A phenylalanine on a loop of the target, a DUF1016 domain-containing protein, marked this binding site, with a cluster of binder side chains gathered against it. Elsewhere in the site, helices offered aromatic rings, leucines and a charged patch of arginines and glutamates. All the structures and binding effects that follow were predicted by computation, and none was measured.

The target had this sequence: MNELSLQDLPEYQSFLVEAMQQITQSRIKAAYSVNRELIMLYWWLGEHIVTQQNTYGWGKSFVERFSLDLKKHYPDAKFGFSPQNLWYMRQFYLEYKDKPNLQQLVGEIPWSQNLLILSKIKDDNEKLYYLTAAKEQSWSRETLREQINSQAYQRHCLSEKNHNFKNTLPRDLAAQAQQSMKDVYMFDMLGITEPVVEAEIERRMVEKIKDVILELGYGFSFIGNQYRIVTPDSEYFIDLLFYHRKLQALVALELKRSKFKPEYAGKMNFYLNLLDDFVKEPHENPSIGIILCGDHSKFDVEYALRGIDKPVGVAGYQLTRDIPKQLRDALPDADQLEEKIMFELGLNNESQN

The starting design, an 81-residue minibinder, had this one: SEEEIFEKKIDIIYKLVVEIFEKNGYKLTEDDLEEIYFWTTETLKRYKEMGGGSLDFDYEEVVEDTIDMVLIYFYEKELRR

The predicted pose of the binder on its target:
């Protein structure tokens, strides 16, 4: 017998999985540490650009000269020392220097996400929302852009009326439930470009469940669709059932392609009573319902939820994304210009990612 | 009309930057194209502001700055893989 028999042991496979998870976790922690150091460097550079300009009266050309000198001293750097990026370091310091609550968060997300928030968001409460959300939900740059463009902060401010979690869950759990629920879910991975019945949308969600779980966010684990609950007198079917690891609770998800109707809240409340009485384990937290609608009235949702004693939230969804504007009309004779630009930038056919 | 000229210059620089990345082996998604357009726009806004509202700027410098900002995005995207 040899090392091959070791690979067949369940105990070794469990150790291997745990070891690989620990290696991954440590690499992620190291990446966050490097990110914090990079953000701190950009803060230092921005602060000192401002301080030197104020102290010595150096003009507009200081940033341009500084960029050129940095590129000369770091010729292996392919990016990061442009006048545009140095200018953003300056703006970054100026924006956050008197805002210690925001300063605590900026080091926790990548530079490109910081730049997007700095460029697009003026209100400090809105900045706080996006910095917090991007950190806690591990948003990608693309997700952050989508959330900003779809006005997630504005919907968040209004969506505190789109759920009853404050009145139906303990305080800390209510906050976690609210943070775990999006205002609008993007299901463009389903490939639905024309109207379909609800059953088809559900079927495709199950077919693409890995991508759907990624869109639902951190903590969701799929249990099943058309989940059957048997009672003494009848049987009932829940569209989609999940377990949320952070909330430690079952999450029932009902999809409606139409506008929200108040009767959906009553039906969900009934299902949550069934889950809490017949399905959840005694140690698990109260089951939570999410109703996905194509559209909804804030007024109708708020009033439908006032009488509901189980935790219910209402969210929207989109099956397609907005397409950005594309490049317009003809360029001037660009061939000579392009070759000159490629030469100046050092970009060529052999360039790396 | 100055707004139309500015928008046209954005489109010209945007197309140049896209072509440069494509010629250098990048397979640009729609998200990537949106990033390039965003940084082209932001870079040109800064050049206009720094020049007192003038639309008479060096295309080479704008393209260079825009590429730098887009490369930061691509670098961070690669770190997530």
């Amino acid at each position: 017998m040899n090392e091959l028999s070791l690979q067949d042991l369940p105990e070794y496979q469990s150790f291997l999985v745990e070891a690989m998870q620990q290696i991954t976790q440590s690499r992620i922690k190291a990446a966050y540490s490097v990110n914090r150091e990079l953000i701190m460097l950009y803060w230092w550079l921005g602060e000192h650009i401002v301080t030197q300009q104020n102290t010595y009266g150096w003009g507009k050309s200081f940033v341009e000269r500084f960029s050129l000198d940095l590129k000369k001293h770091y010729p292996d750097a392919k990016f990061g020392f442009s006048p545009q990026n140095l200018w953003y370091m300056r703006q970054f310091y100026l924006e956050y220097k008197d805002k210690p609550n925001l300063q605590q968060l900026v080091g926790e997300i990548p530079w490109s996400q910081n730049l997007l928030i700095l460029s697009k968001i003026k209100d400090d409460n809105e900045k706080l929302y996006y910095l917090t959300a991007a950190k806690e939900q591990s948003w990608s740059r693309e997700t952050l852009r989508e959330q900003i463009n779809s006005q997630a902060y504005q919907r968040h401010c209004l969506s505190e009326k789109n759920h009853n979690f404050k009145n139906t869950l303990p305080r800390d759990l209510a906050a976690q439930a609210q943070q775990s629920m999006k205002d609008v879910y993007m299901f463009d991975m389903l490939g639905i470009t024309e109207p379909v019945v609800e059953a088809e949308i559900e079927r495709r969600m199950v077919e693409k469940i890995k991508d759907v779980i990624l869109e639902l966010g951190y903590g969701f684990s799929f249990i099943g669709n058309q989940y059957r609950i048997v009672t003494p007198d009848s049987e009932y079917f829940i569209d989609l059932l999940f377990y949320h690891r952070k909330l430690q609770a079952l999450v029932a998800l009902e999809l409606k392609r139409s506008k929200f109707k108040p009767e959906y809240a009553g039906k969900m409340n009934f299902y949550l009573n069934l889950l809490d009485d017949f399905v959840k384990e005694p140690h698990e937290n109260p089951s939570i319902g999410i109703i996905l609608c194509g559209d909804h009235s804030k007024f109708d949702v708020e009033y439908a939820l006032r009488g509901i004693d189980k935790p219910v939230g209402v969210a929207g969804y989109q099956l397609t994304r907005d397409i950005p504007k594309q490049l317009r009309d003809a360029l001037p004779d660009a061939d000579q210009l392009e070759e000159k630009i490629m030469f100046e930038l050092g970009l060529n056919n052999e360039s790396q990612n | 009309s100055e707004e139309e000229i500015f928008e046209k210059k954005i489109d010209i620089i945007y197309k140049l930057v896209v072509e440069i990345f494509e010629k250098n082996g990048y397979k640009l998604t729609e998200d990537d194209l949106e990033e390039i357009y965003f940084w082209t726009t932001e870079t040109l806004k800064r050049y206009k502001e720094m020049g007192g509202g003038s639309l008479d700027f060096d295309y080479e410098e704008v393209v260079e700055d825009t590429i730098d900002m887009v490369l930061i995005y691509f670098y961070e995207k690669e770190l997530r893989r």

The binder met the target with its second and third helices, the third lying against that phenylalanine, Phe79. Each variant made substitutions in the working design, meaning the best binder so far, and was compared with it.

The first variant was Glu7Asp/Asp31Glu/Glu35Tyr. Binder Glu7 had no steady contact, Asp31 formed a salt bridge with target Arg145, and Glu35 bridged to both Arg141 and Arg145. Computed binding went down sharply. In a shifted pose, Glu31 kept its bridge but sat near the like charge of target Glu142, while Tyr35 merely rested against Arg141. Losing the charge at position 35 was a plausible cause, though it was not tested alone.

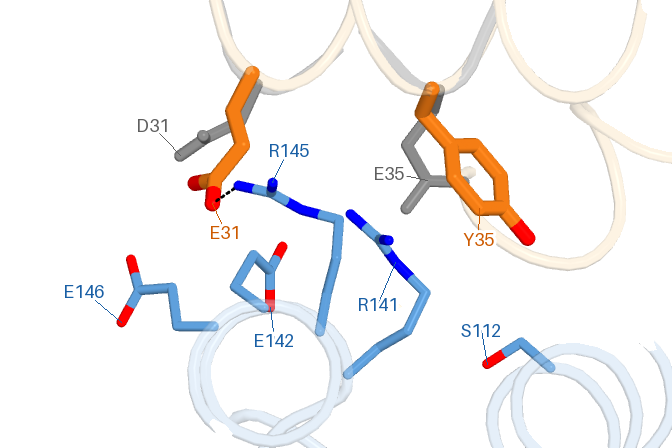
Asp31Glu/Glu35Tyr near target Arg141, Glu142 and Arg145, with the old binder overlaid on the new pose, old side chains gray, new ones orange and target residues blue. Only one of the repeated predictions is pictured each time, with dashes for its possible hydrogen bonds; the description keeps to bonds found in a majority of the models.

In Ile5Leu/Glu42Asp/Tyr75His, binder Ile5 had lacked a steady partner, Glu42 had grazed target Gln84, Tyr88 and Ser119, and Tyr75 had leaned on target Phe79. The variant performed about the same in silico and was set aside. Asp42 hydrogen-bonded to Gln84 and Tyr88, and His75 stayed against Phe79, so new hydrogen bonds brought no evident net gain.

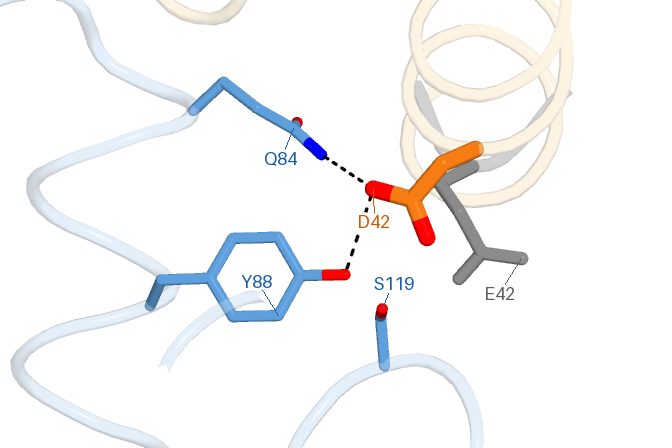
Glu42Asp among target Gln84, Tyr88 and Ser119.

Asp31Asn/Arg80Gln/Arg81Gln neutralized binder Asp31, paired with target Arg145, binder Arg80, paired with target Glu142, and the unengaged Arg81. Computed binding hardly moved. Asn31 hydrogen-bonded to Glu142 and Arg145, Gln80 settled against target Lys325 and Gln326, and Gln81 brushed target Asp329. These contacts may have offset the lost salt bridges.

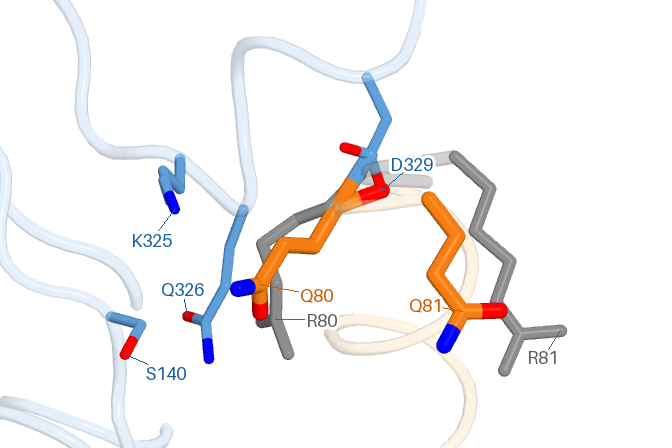
Arg80Gln/Arg81Gln near target Ser140, Lys325, Gln326 and Asp329, with the old binder overlaid on the new pose.

Glu34Ser removed another of the binder's salt bridges to target Arg145. By the model, this variant was about as likely to bind as the working design. The serine scarcely reached the arginine, suggesting that this particular bridge was dispensable.

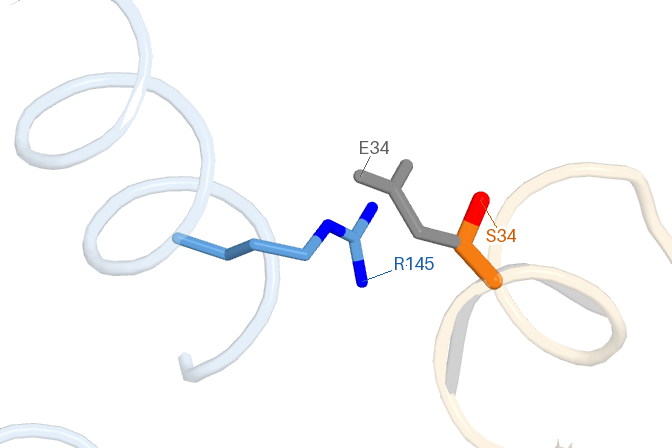
Glu34Ser beside target Arg145, with the old binder overlaid on the new pose.

Lys23Ala/Tyr26Phe/Glu34Lys changed that same partner of Arg145, along with two binder residues lacking steady contacts. It underperformed in silico. Lys34 placed a positive charge against the target arginine. Since a neutral serine had been tolerated there, repulsion seemed the likeliest reason, although the other substitutions could have contributed.

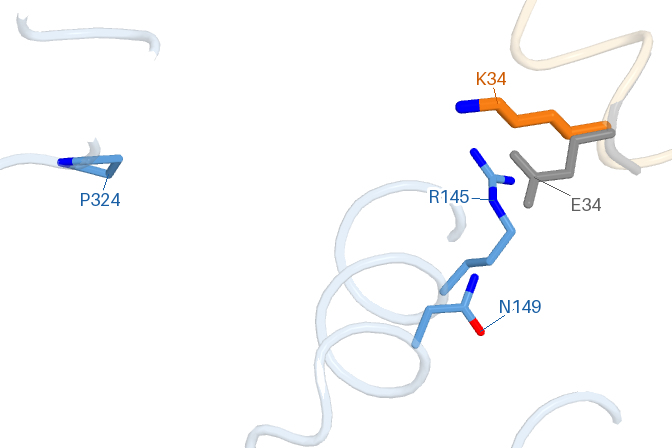
Glu34Lys with target Arg145, Asn149 and Pro324.

Next came Arg46Gln/Ile72Leu/Glu78Met. Binder Arg46 had bridged to target Glu64, hydrogen-bonded to Gln84 and lain against Trp87. Binder Ile72 had nestled among target Phe79, Asn85 and Trp111, while Glu78 had no regular partner. The model found this variant far less likely to bind. It could not be placed reliably on the target, so there were no new contacts to show which substitution was responsible.

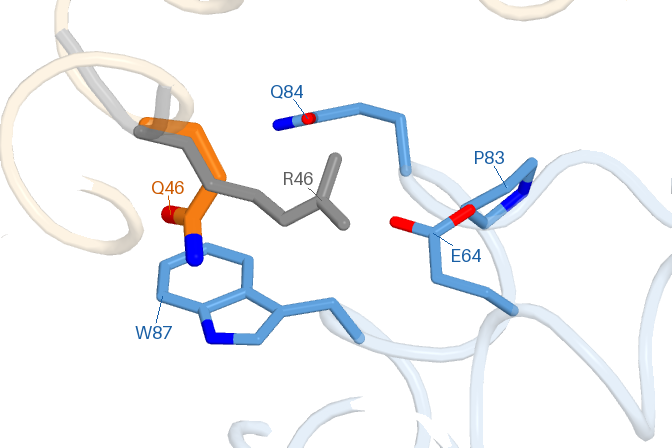
Arg46Gln near target Glu64, Gln84 and Trp87, with the variant overlaid on the earlier pose.

Tyr75His/Glu78Ala/Arg81Gln replaced the binder tyrosine on target Phe79 and two charged residues without steady contacts. Computed binding went up, and this became the working design, carrying all three substitutions forward. The pose shifted, but His75 still lay against Phe79 and the other two remained unengaged. The contacts did not explain the gain, and no single substitution could take the credit.

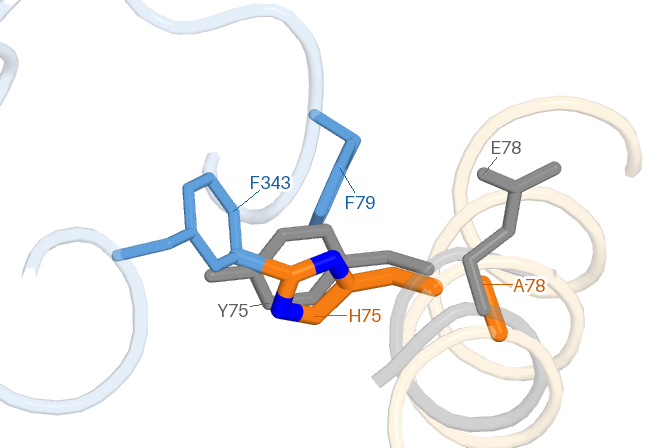
Tyr75His/Glu78Ala with target Phe79 and Phe343, with the old binder overlaid on the new pose.

Trp39Phe shrank a binder ring that had touched target Tyr88 and Leu115. The variant outperformed the working design in silico and replaced it. Phe39 now lay against target Arg141, binder Phe38 gained contact with target Ser119 and Arg141, and binder Glu42 hydrogen-bonded to Ser119. The smaller ring perhaps let the second helix seat better, outweighing the loss of Glu34's salt bridge and of Ile72's contact with target Trp111.

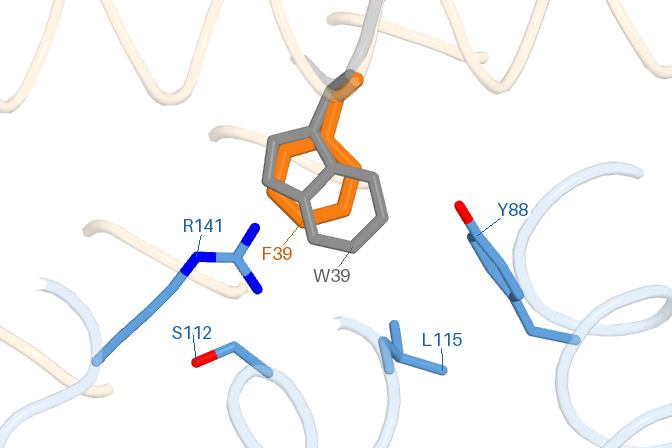
Trp39Phe among target Tyr88, Leu115 and Arg141.

Glu42Asp was then tried alone, shortening a binder side chain that by now hydrogen-bonded to target Tyr88 and Ser119. Computed binding stayed level, and the glutamate was retained. Aspartate reached the same partners, so either length apparently served.

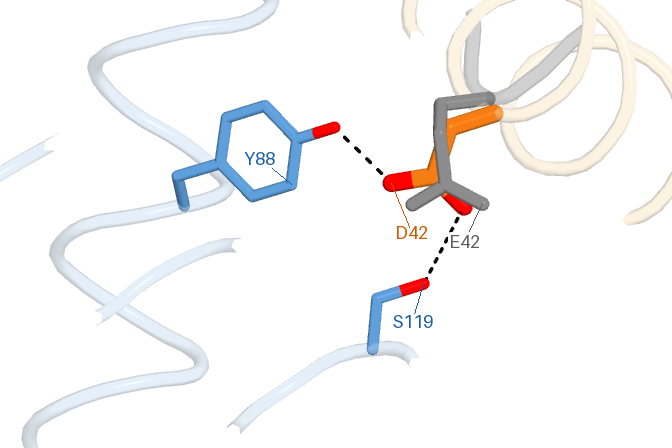
Glu42Asp with target Tyr88 and Ser119.

Glu34Asp/Phe38Trp/Asp68Gln involved both contact helices. Binder Glu34 had touched target Arg145, and Phe38 had sat among target Leu116, Ser119, Lys120 and Arg141. Binder Asp68 had hydrogen-bonded to the target loop, through the backbone of Gly80 and Ser82 and the Ser82 side chain. The variant underperformed badly in silico, and no dependable pose emerged. Tryptophan may have been too bulky, or glutamine may have spoiled the hydrogen bonds to the loop, but the effects could not be separated.

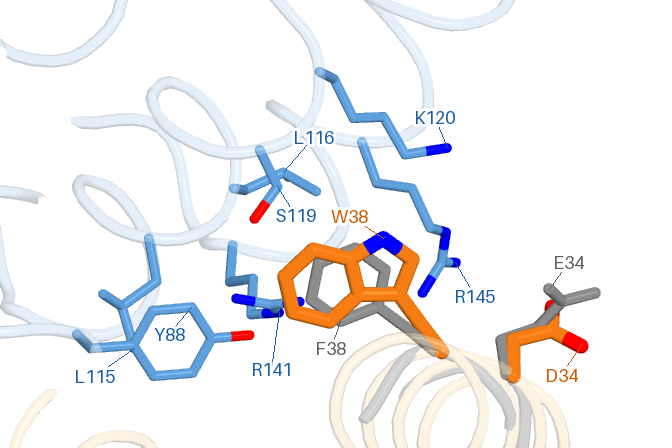
Glu34Asp/Phe38Trp near target Leu116, Lys120, Arg141 and Arg145, with the variant overlaid on the earlier pose.

Tyr37Leu altered a position on the binder's second helix with no lasting target contact. The modelled likelihood of binding was essentially unchanged. Although the pose shifted, leucine found no partner either, consistent with a position that contributed little to the interface.

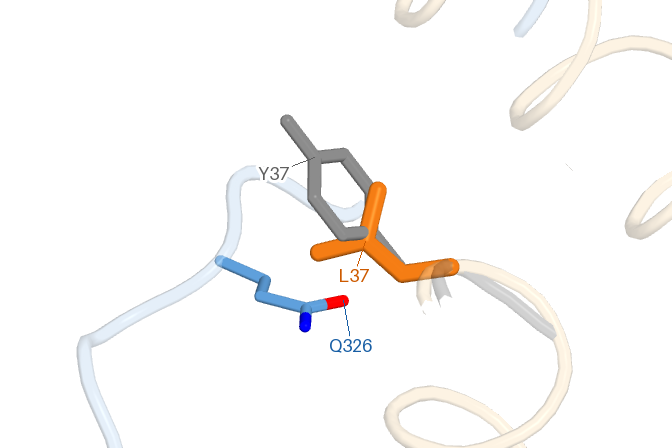
Tyr37Leu and target Gln326, with the old binder overlaid on the new pose.

In Asp31Asn/Met50Glu/Arg80Gln, binder Asp31 and Arg80 had formed salt bridges with target Arg145 and Glu142, respectively, while Met50 had been unengaged. The result in silico was roughly a tie, and the working design stood. Asn31 hydrogen-bonded to Arg145, Glu50 touched target Lys60, and Gln80 stayed against target Ser140. Binder Glu34 regained its bridge to Arg145, possibly compensating for the charge removed nearby.

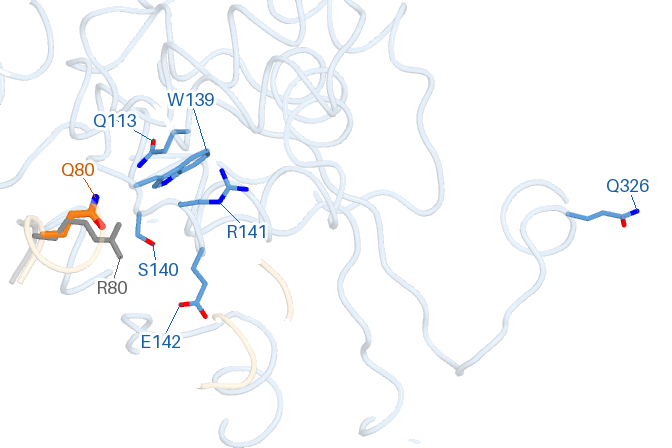
Arg80Gln near target Ser140, Glu142 and Gln326.

Arg46Gln, on its own, replaced the binder arginine that bridged to target Glu64 and contacted Pro83, Gln84 and Trp87. Computed binding held about steady. Gln46 still lay against Gln84 and Trp87, and in the shifted pose binder Asp65 gained a hydrogen bond to the Gln84 backbone. This cast suspicion on Ile72Leu in the earlier triple substitution, although Glu78Met and the different background remained possible explanations.

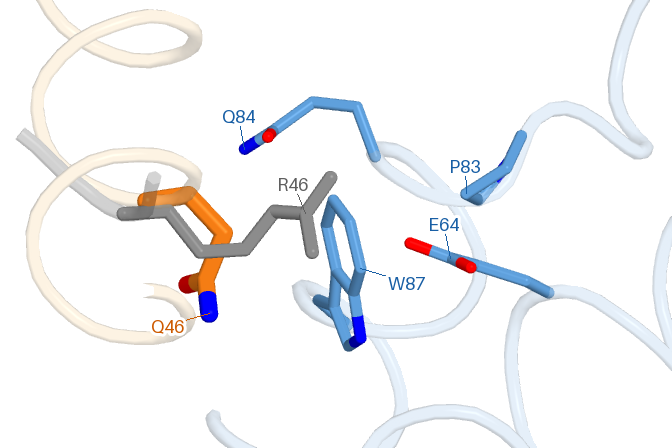
Arg46Gln with target Glu64, Pro83, Gln84 and Trp87.

Glu76Phe exchanged a binder glutamate that hydrogen-bonded to the backbone of target Trp111 and Ser112 and to the Ser112 side chain. Computed binding went down steeply, and the model offered no trustworthy placement. A carboxylate suits the exposed backbone amides at the start of a helix, where these target residues sat. A phenyl ring could not replace those hydrogen bonds, and its bulk may have added to the damage.

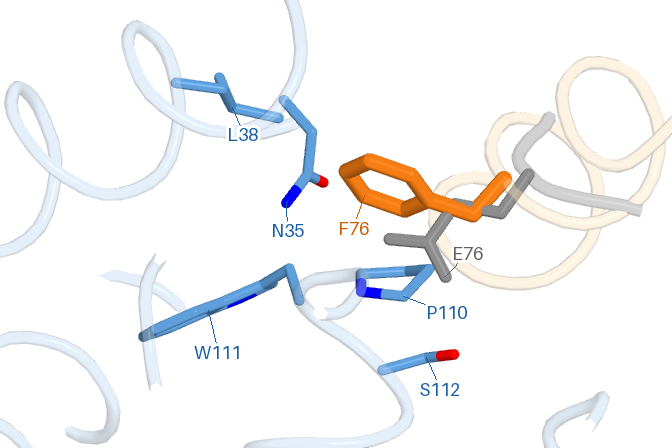
Glu76Phe near target Pro110, Trp111 and Ser112, with the variant overlaid on the earlier pose.

In Phe38Leu/Phe39Tyr/Glu49Lys, binder Phe38 had fitted against target Leu116, Ser119, Lys120 and Arg141, Phe39 had touched Arg141, and Glu49 had skimmed target Trp87. This variant was much less likely to bind, by the model. Leu38 made only glancing contact with Lys120 and Arg141, Tyr39 added a hydrogen bond to Arg141, and Lys49 had no steady partner. As the pose shifted, binder Glu42 lost its hydrogen bonds and Arg46 its salt bridge. Poorer packing at position 38 was a reasonable but unisolated explanation.

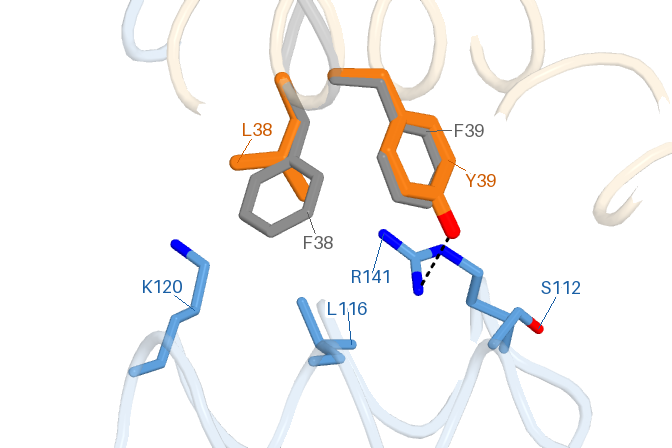
Phe38Leu/Phe39Tyr near target Leu116, Lys120 and Arg141, with the old binder overlaid on the new pose.

The best design overall therefore carried Trp39Phe/Tyr75His/Glu78Ala/Arg81Gln. It far outperformed the starting design in silico, and its interface was predicted with confidence.

Its sequence was: SEEEIFEKKIDIIYKLVVEIFEKNGYKLTEDDLEEIYFFTTETLKRYKEMGGGSLDFDYEEVVEDTIDMVLIYFHEKALRQ

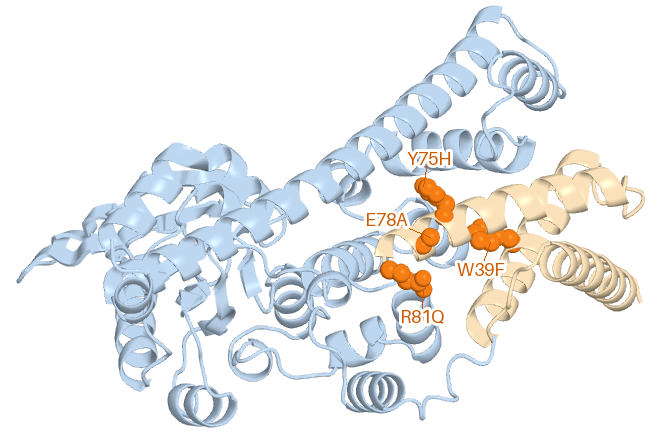
The whole final complex, with the target pale blue, the binder pale orange and the side chains of Trp39Phe/Tyr75His/Glu78Ala/Arg81Gln as orange spheres.

So what did this target want from a binder? On the third helix, the predictions favored a glutamate at position 76, hydrogen-bonded to target Trp111 and Ser112. Around the target's Phe79 loop, the best design held Asp68 for hydrogen bonding and Leu71, Ile72 and His75 for packing. On the second helix, the predictions preferred phenylalanine to tryptophan at 39, and supported phenylalanine at 38 and an acid at 35 facing target Arg141 and Arg145. The case for keeping binder positions 35, 38, 68 and 72 rested on their contacts and on combined substitutions only.

Binder positions 31, 34, 46 and 80 tolerated neutral polar side chains, and 42 accepted either acid. The predictions argued most directly against a bulky nonpolar ring at 76, and more tentatively against resizing Phe38, removing the charge at 35 or putting a positive charge beside target Arg145.